The binder covered a patch of strands and hydrophobic loops on its target, a PEP-CTERM motif-containing protein from Pseudomonadota.

Target sequence: MHRTKLLLLVPMLVGYMSSASAVGPGYLGNLSGNTYSIGHTFSALAHDSPFVDTYIFDIAPQSVTVGTTVTINLDMPFFPRPQFELLNMSIKFTDATGATIYDTDNQSNAADYTLAVSATLPAALGYKFVVAGDVTGNLGGSYGGVLQALPVPEPETHTMVLAGLCLIGTIWRRCKNAAWA

Starting minibinder, 75 residues: SDSDRETLAKQKIKTKDGKIEVEVEAFLKDGNYYVEIEMEIDGHTEPEAVKVKSKQLAIQIQQGFADNLAKLFSQ

Computed backbone of the complex, before any changes:
């Protein structure tokens, strides 16, 4: 994108506002024009286990699609190990088979709590947003996040349409190491 | 501290046995949006927060954490 022209956040639009609860891994339906809160909390039974969570979605019409995750790791000095922690987190957008990867982001260190990916996805069924990592907290761990897609016109003119929504994902990704912080 | 934050959403969740308590809060502080998890175990607490880009993200992520923790702790 041109110097990645900072798109203003669209503060008023939140797809289905009545859908307050996070959805877990699974099929979400058509993501175009919608925003979903996503997440997964792992119990102590998952301690020392890897996980792979797959969110499946369709795109109709073509959309700029943004996926973000936030994990919050709790280090409590009284305890010798973290009590609530996910490590080695990664996220990606893929096609239905997983063979094409449109974007990926990986946790750079234990304090890197925020991952973001974005891609302009043509109309098709069965795209994947894949969240993977290790559950390392004694009591488990948790991530939350958002999947969002904004319809855009034909590719060669789509740079203007990115103004409304793509900025969230692109800015997030380019600024995530500042922690927005 | 907490007196200078504007709470956007907050939920407190406990395990069935009451031994673990978690509070998940989305808030605005000094022009920035945050999501915070504070866990209390055996009288010890430690909050941890992450800054997020927007009010919408803060609320949505807080709701996701809270809902999933509530489901886990209700088992």
């Amino acid at each position: 994108m041109h110097r990645t022209k900072l798109l203003l956040l669209v503060p008023m639009l939140v797809g289905y506002m009545s859908s307050a609860s996070a959805v877990g891994p699974g099929y979400l339906g058509n993501l175009s024009g919608n925003t979903y809160s996503i997440g997964h909390t792992f119990s102590a039974l998952a301690h020392d286990s890897p996980f792979v969570d797959t969110y499946i979605f369709d795109i109709a019409p073509q959309s700029v699609t943004v996926g973000t995750t936030v994990t919050i790791n709790l280090d409590m000095p009284f305890f010798p190990r973290p009590q609530f922690e996910l490590l080695n987190m990664s996220i990606k957008f893929t096609d239905a088979t997983g063979a094409t990867i449109y974007d990926t982001d990986n946790q750079s260190n234990a304090a890197d709590y925020t991952l973001a990916v974005s891609a302009t996805l043509p109309a098709a069924l069965g795209y994947k947003f894949v969240v993977a990592g290790d559950v390392t907290g004694n009591l488990g761990g948790s991530y939350g996040g958002v999947l969002q897609a904004l319809p855009v016109p034909e590719p060669e003119t789509h740079t203007m349409v990115l103004a409304g929504l793509c900025l969230i994902g692109t800015i997030w990704r380019r600024c995530k190491n500042a922690a927005w912080a | 501290s907490d007196s200078d934050r504007e709470t956007l959403a907050k939920q407190k969740i406990k395990t069935k046995d009451g031994k673990i308590e978690v509070e998940v809060e989305a808030f605005l502080k000094d022009g920035n949006y945050y999501v915070e998890i504070e866990m209390e175990i055996d009288g010890h607490t430690e909050p941890e927060a992450v800054k997020v880009k927007s009010k919408q993200l803060a609320i949505q992520i807080q709701q996701g954490f809270a809902d999933n923790l509530a489901k886990l702790f209700s088992q």

The binder's helix lay along the target strands around S37 to T41 and S142 to V146, while its third and fourth strands met target V70 to F84. All structures were computational predictions, and all outcomes were scored at the modelled interface rather than measured. Each design was compared with the parent, the best design so far. Mutated positions always belong to the binder.

## Design 1

I to Y at position 41 was paired with Q to A at position 60. On the third strand, I41 had touched target M76, F79 and Q83; on the helix, Q60 had touched target V146 and made a backbone hydrogen bond to S37. The predicted effect was strongly unfavorable. No reliable pose emerged, and neither mutation could be blamed alone.

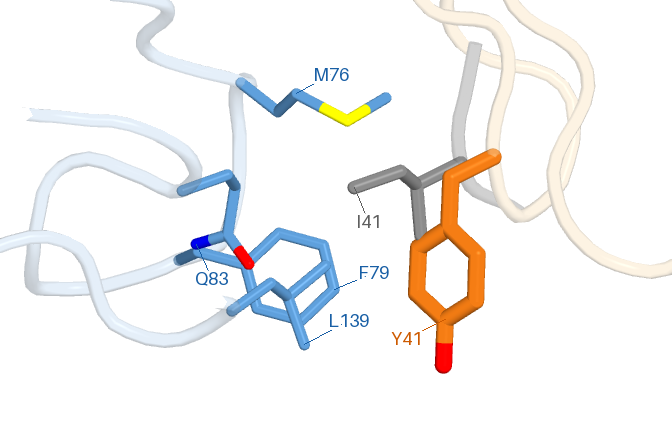
I to Y at position 41 near target M76, F79 and Q83, with the old side chain gray, the new one orange and target residues blue. Throughout, dashed lines are the polar contacts of just the one model drawn; a bond that most other predictions lack is treated as absent in the text.

## Design 2

V to M at position 50 changed a fourth-strand residue resting on target V70, I72 and Y113. Computationally, this binder bound less favorably than the parent. It could not be placed with confidence, leaving the cause unclear.

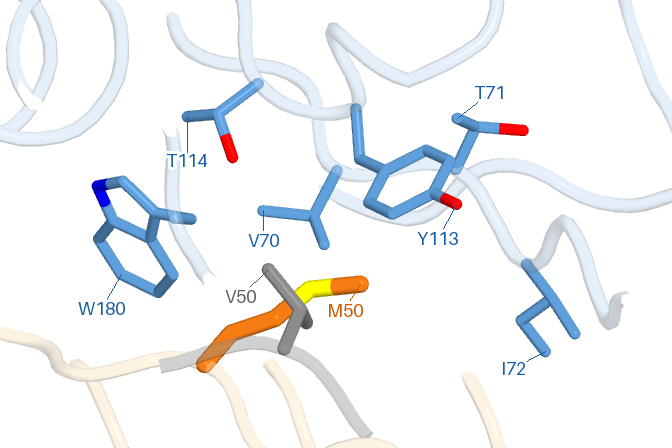
V to M at position 50, beside target V70, I72 and Y113.

## Design 3

I to L at position 37 accompanied L to N at position 69. Third-strand I37 had touched target I72, and helical L69 target F84. Predicted binding improved, and this became the parent. L37 reached target I72, L74 and F84, N69 met target T41, and the helix gained contacts with target A20, A22 and G39. Leucine's branching may have suited the hydrophobic loops, though its contribution was not isolated.

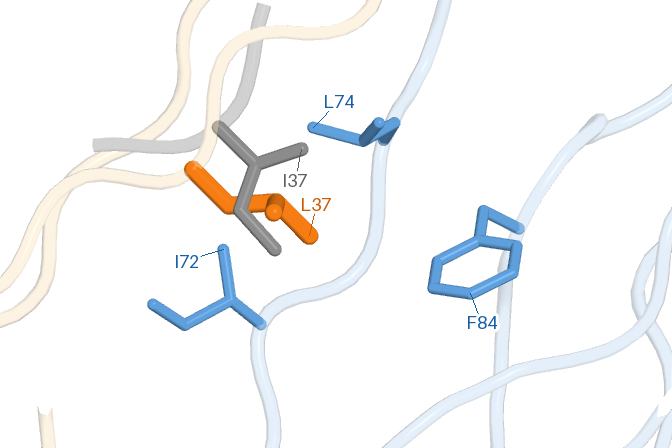
I to L at position 37, with target I72, L74 and F84.

## Design 4

H to E at position 44 replaced a fourth-strand ring lying against target F78. The variant's predicted affinity sank below the parent's. E44 still touched F78, but a carboxylate was probably a poorer partner for that aromatic side chain.

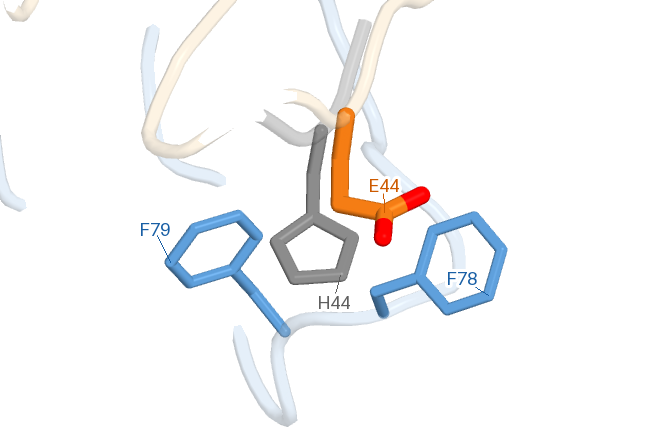
H to E at position 44, near target F78 and F79.

## Design 5

Q to F at position 62 altered a helix residue with no persistent target contact. Modelled binding improved greatly, and the mutation was carried forward. F62 made no lasting contact either; binder Q60 gained target T35, while binder E48 lost target Y113. These shifts hardly explained the gain, though phenylalanine might have steadied the binder's own fold.

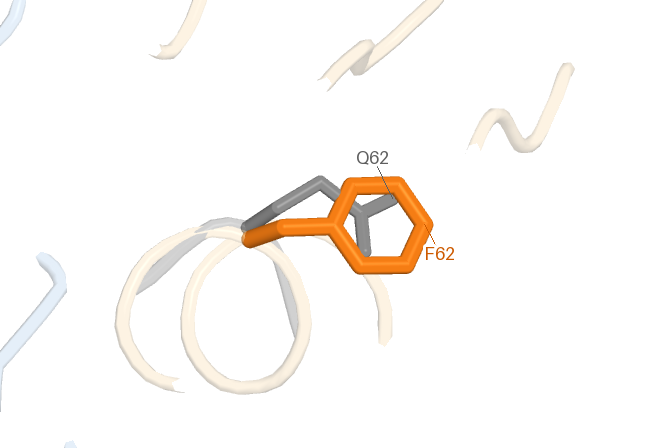
Q to F at position 62, with no target residue close enough to draw.

## Design 6

L to V at position 57 shortened a helix side chain that touched target V146. The binder was predicted to hold the target about as firmly, and the parent stayed. V57 met target I168 instead, perhaps trading one hydrophobic contact for another.

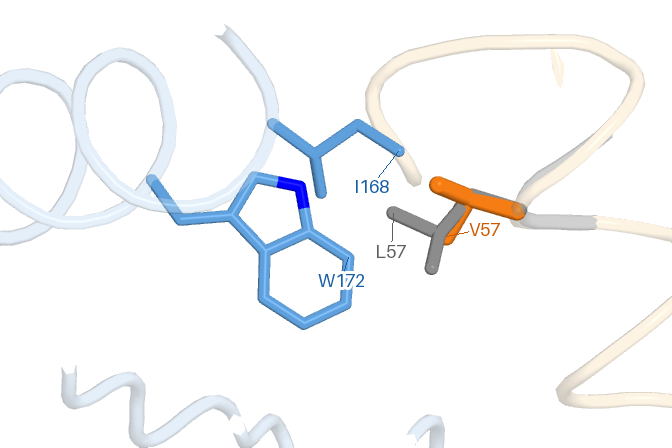
L to V at position 57 near target I168 and W172, with the old binder laid onto the new pose.

## Design 7

V to M at position 35 came with N to Q at position 68. Third-strand V35 had grazed target I72; helical N68 had touched target G39 and H40, hydrogen-bonding to the G39 backbone. The computed effect was strongly unfavorable. M35 still only grazed I72. Q68 reached target T41 but lacked the G39 bond, and binder N69 lost its backbone hydrogen bond to T41. The longer amide may have unsettled the helix, although methionine could have contributed.

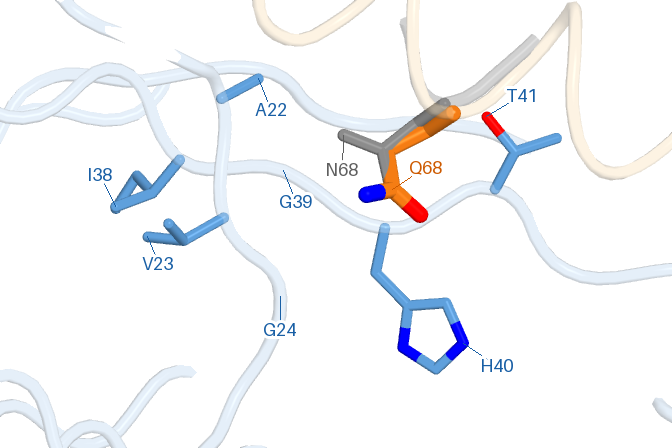
N to Q at position 68, beside target G39, H40 and T41.

## Design 8

N to S at position 68 was combined with N to L at position 69. The asparagines had hydrogen-bonded to the target, N68 to G39 and N69 to T41 and S142. Computationally, this binder bound more favorably than the parent and replaced it. S68 stayed against target G39 and H40 and hydrogen-bonded to T41; the restored L69 kept the backbone bond to T41 and regained target F84. Elsewhere, binder I20 and M39 gained contacts, while L37 and I41 lost some. A small polar residue beside a hydrophobic one plausibly fitted this strand edge, but the credit belonged to the pair.

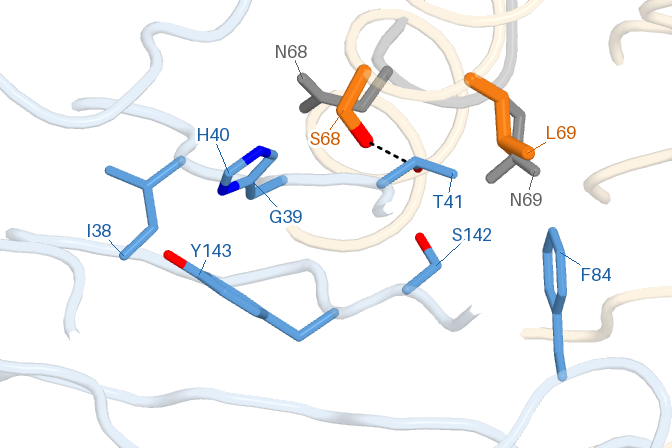
N to S at position 68 and N to L at position 69, with target G39, H40, T41 and F84.

## Design 9

L to F at position 69 and L to F at position 72 enlarged two helix residues. Both had touched target T41, with L69 also on target F84 and L72 on target S43. Predicted binding worsened. F69 added target S142 and F72 added target F42 and F84, but binder I20 and M39 lost contacts. The rings' bulk may have disturbed neighboring packing.

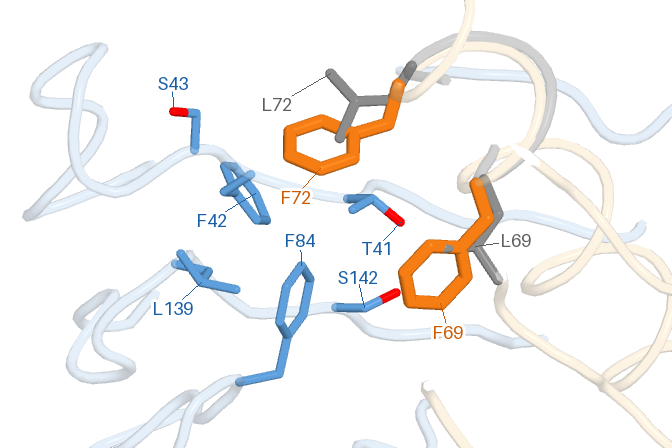
L to F at positions 69 and 72 near target T41, F42 and F84, with the old binder laid onto the new pose.

## Design 10

H to Y at position 44 joined L to M at position 72. H44 had rested on target F78, and L72 on target T41 and S43. Predicted affinity stayed roughly level, and the parent was kept. Both new residues preserved those contacts, and M72 added target F42. Retaining a ring and a flexible hydrophobic chain probably conserved the local chemistry.

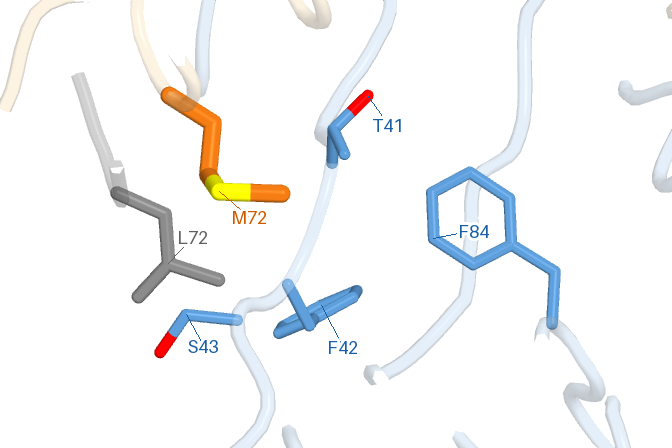
L to M at position 72, beside target T41, F42 and S43.

## Design 11

V to E at position 50 put a charge where valine had touched target V70, I72 and Y113. Modelled binding remained comparable, so the parent stood. E50 kept those contacts and hydrogen-bonded to target T114. That bond may have offset the cost of a longer, charged chain, a compensation methionine could not readily offer.

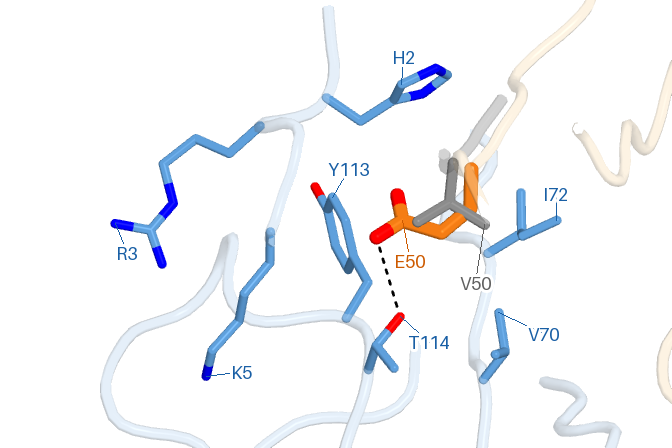
V to E at position 50, with target V70, I72, Y113 and T114.

## Design 12

E to D at position 36 was paired with F to L at position 65. Third-strand E36 had only brushed target I72, whereas helical F65 had spanned target V70 to I72 and S142 to G144. The binder was predicted to hold the target far less firmly. No dependable pose was found. Losing the broad aromatic surface seemed the likelier cause, but the mutations were not separated.

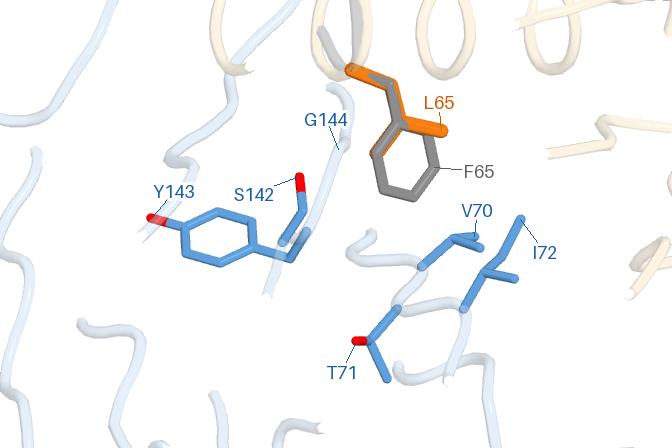
F to L at position 65 near target V70, I72 and Y143, with the variant laid onto the parent's pose.

## Design 13

T to S at position 45 accompanied Q to L at position 63. Fourth-strand T45 had skimmed target M76, and helical Q63 had rested on target S37. The pair had essentially no predicted effect and was not kept. S45 still skimmed M76, and L63 lightly touched target A22 and S37, suggesting that both positions were peripheral.

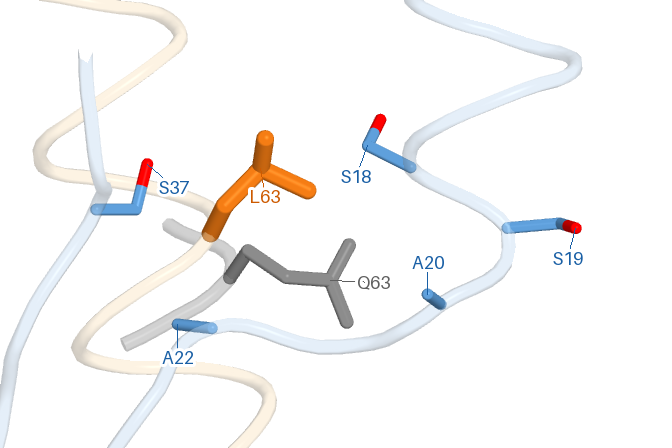
Q to L at position 63, near target A22 and S37.

## Design 14

L to A at position 37 and M to I at position 39 changed the third strand. L37 had touched target I72 and L74, and M39 target L74, M76, Q83, F84 and L139. Computationally, this binder bound far less favorably than the parent. Its placement was uncertain; the shorter side chains, singly or together, may have failed to reach the hydrophobic loops.

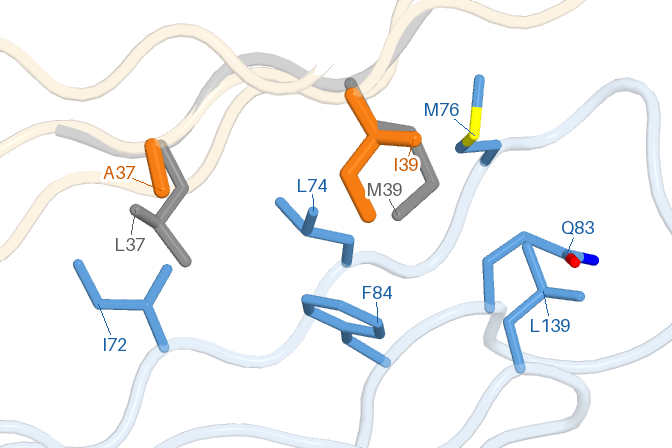
L to A at position 37 and M to I at position 39 near target I72, L74 and F84, with the variant laid onto the parent's pose.

## Design 15

L to Q at position 37 came with H to E at position 44. L37 had lain against target I72 and L74, and H44 against target F78. Predicted binding worsened. Q37 kept leucine's partners, but E44 left F78 and only brushed target M76 and P77. Glutamate alone had already been unfavorable here, so glutamine's share remained unknown.

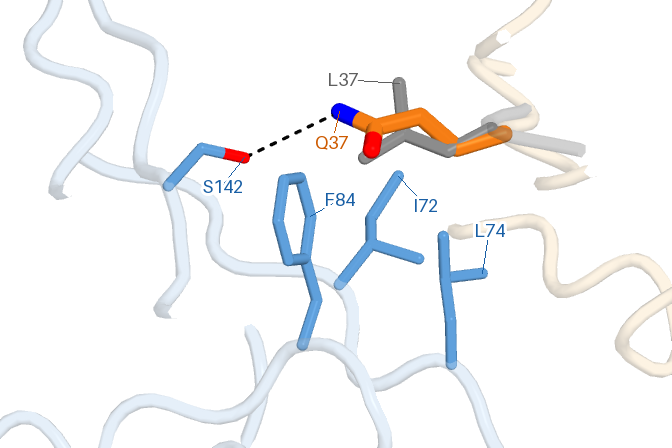
L to Q at position 37 near target I72, L74 and F84, with the old binder laid onto the new pose.

## Final design and target preferences

Design 8 was the best overall, with predicted binding far better than the start's. It carried I to L at position 37, Q to F at position 62 and N to S at position 68.

Final sequence: SDSDRETLAKQKIKTKDGKIEVEVEAFLKDGNYYVELEMEIDGHTEPEAVKVKSKQLAIQIFQGFADSLAKLFSQ

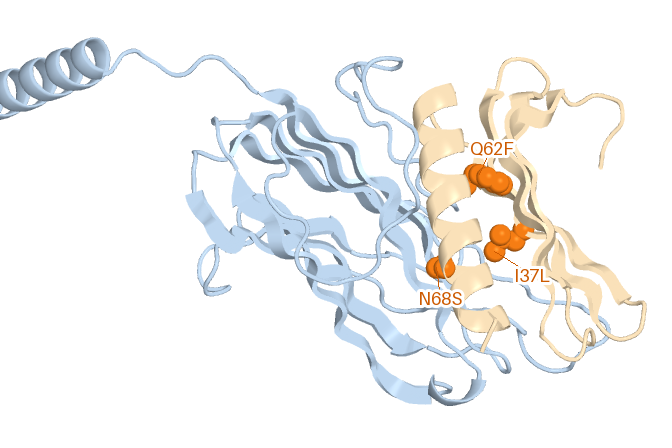
The final complex, with the target pale blue, the binder pale orange and side chains that differ from the start as orange spheres.

The predictions favored a hydrophobic binder face: L37, M39 and I41 against the target loops, and aromatic F65 across target V70 to I72 and S142 to G144. They also favored a ring at position 44 beside target F78, and small, polar S68 paired with L69 at target T41. Phenylalanine at position 62 gave the only large gain from one mutation, despite lacking a steady target contact.

Positions 45, 57 and 63 tolerated the mutations tried, as did position 50 with glutamate. The predictions argued against glutamate at 44 and methionine at 50. On the weaker evidence of paired mutations, they also disfavored shortening 37 and 39, removing the ring at 65, lengthening 68, and placing aromatic bulk at 41 or at both 69 and 72.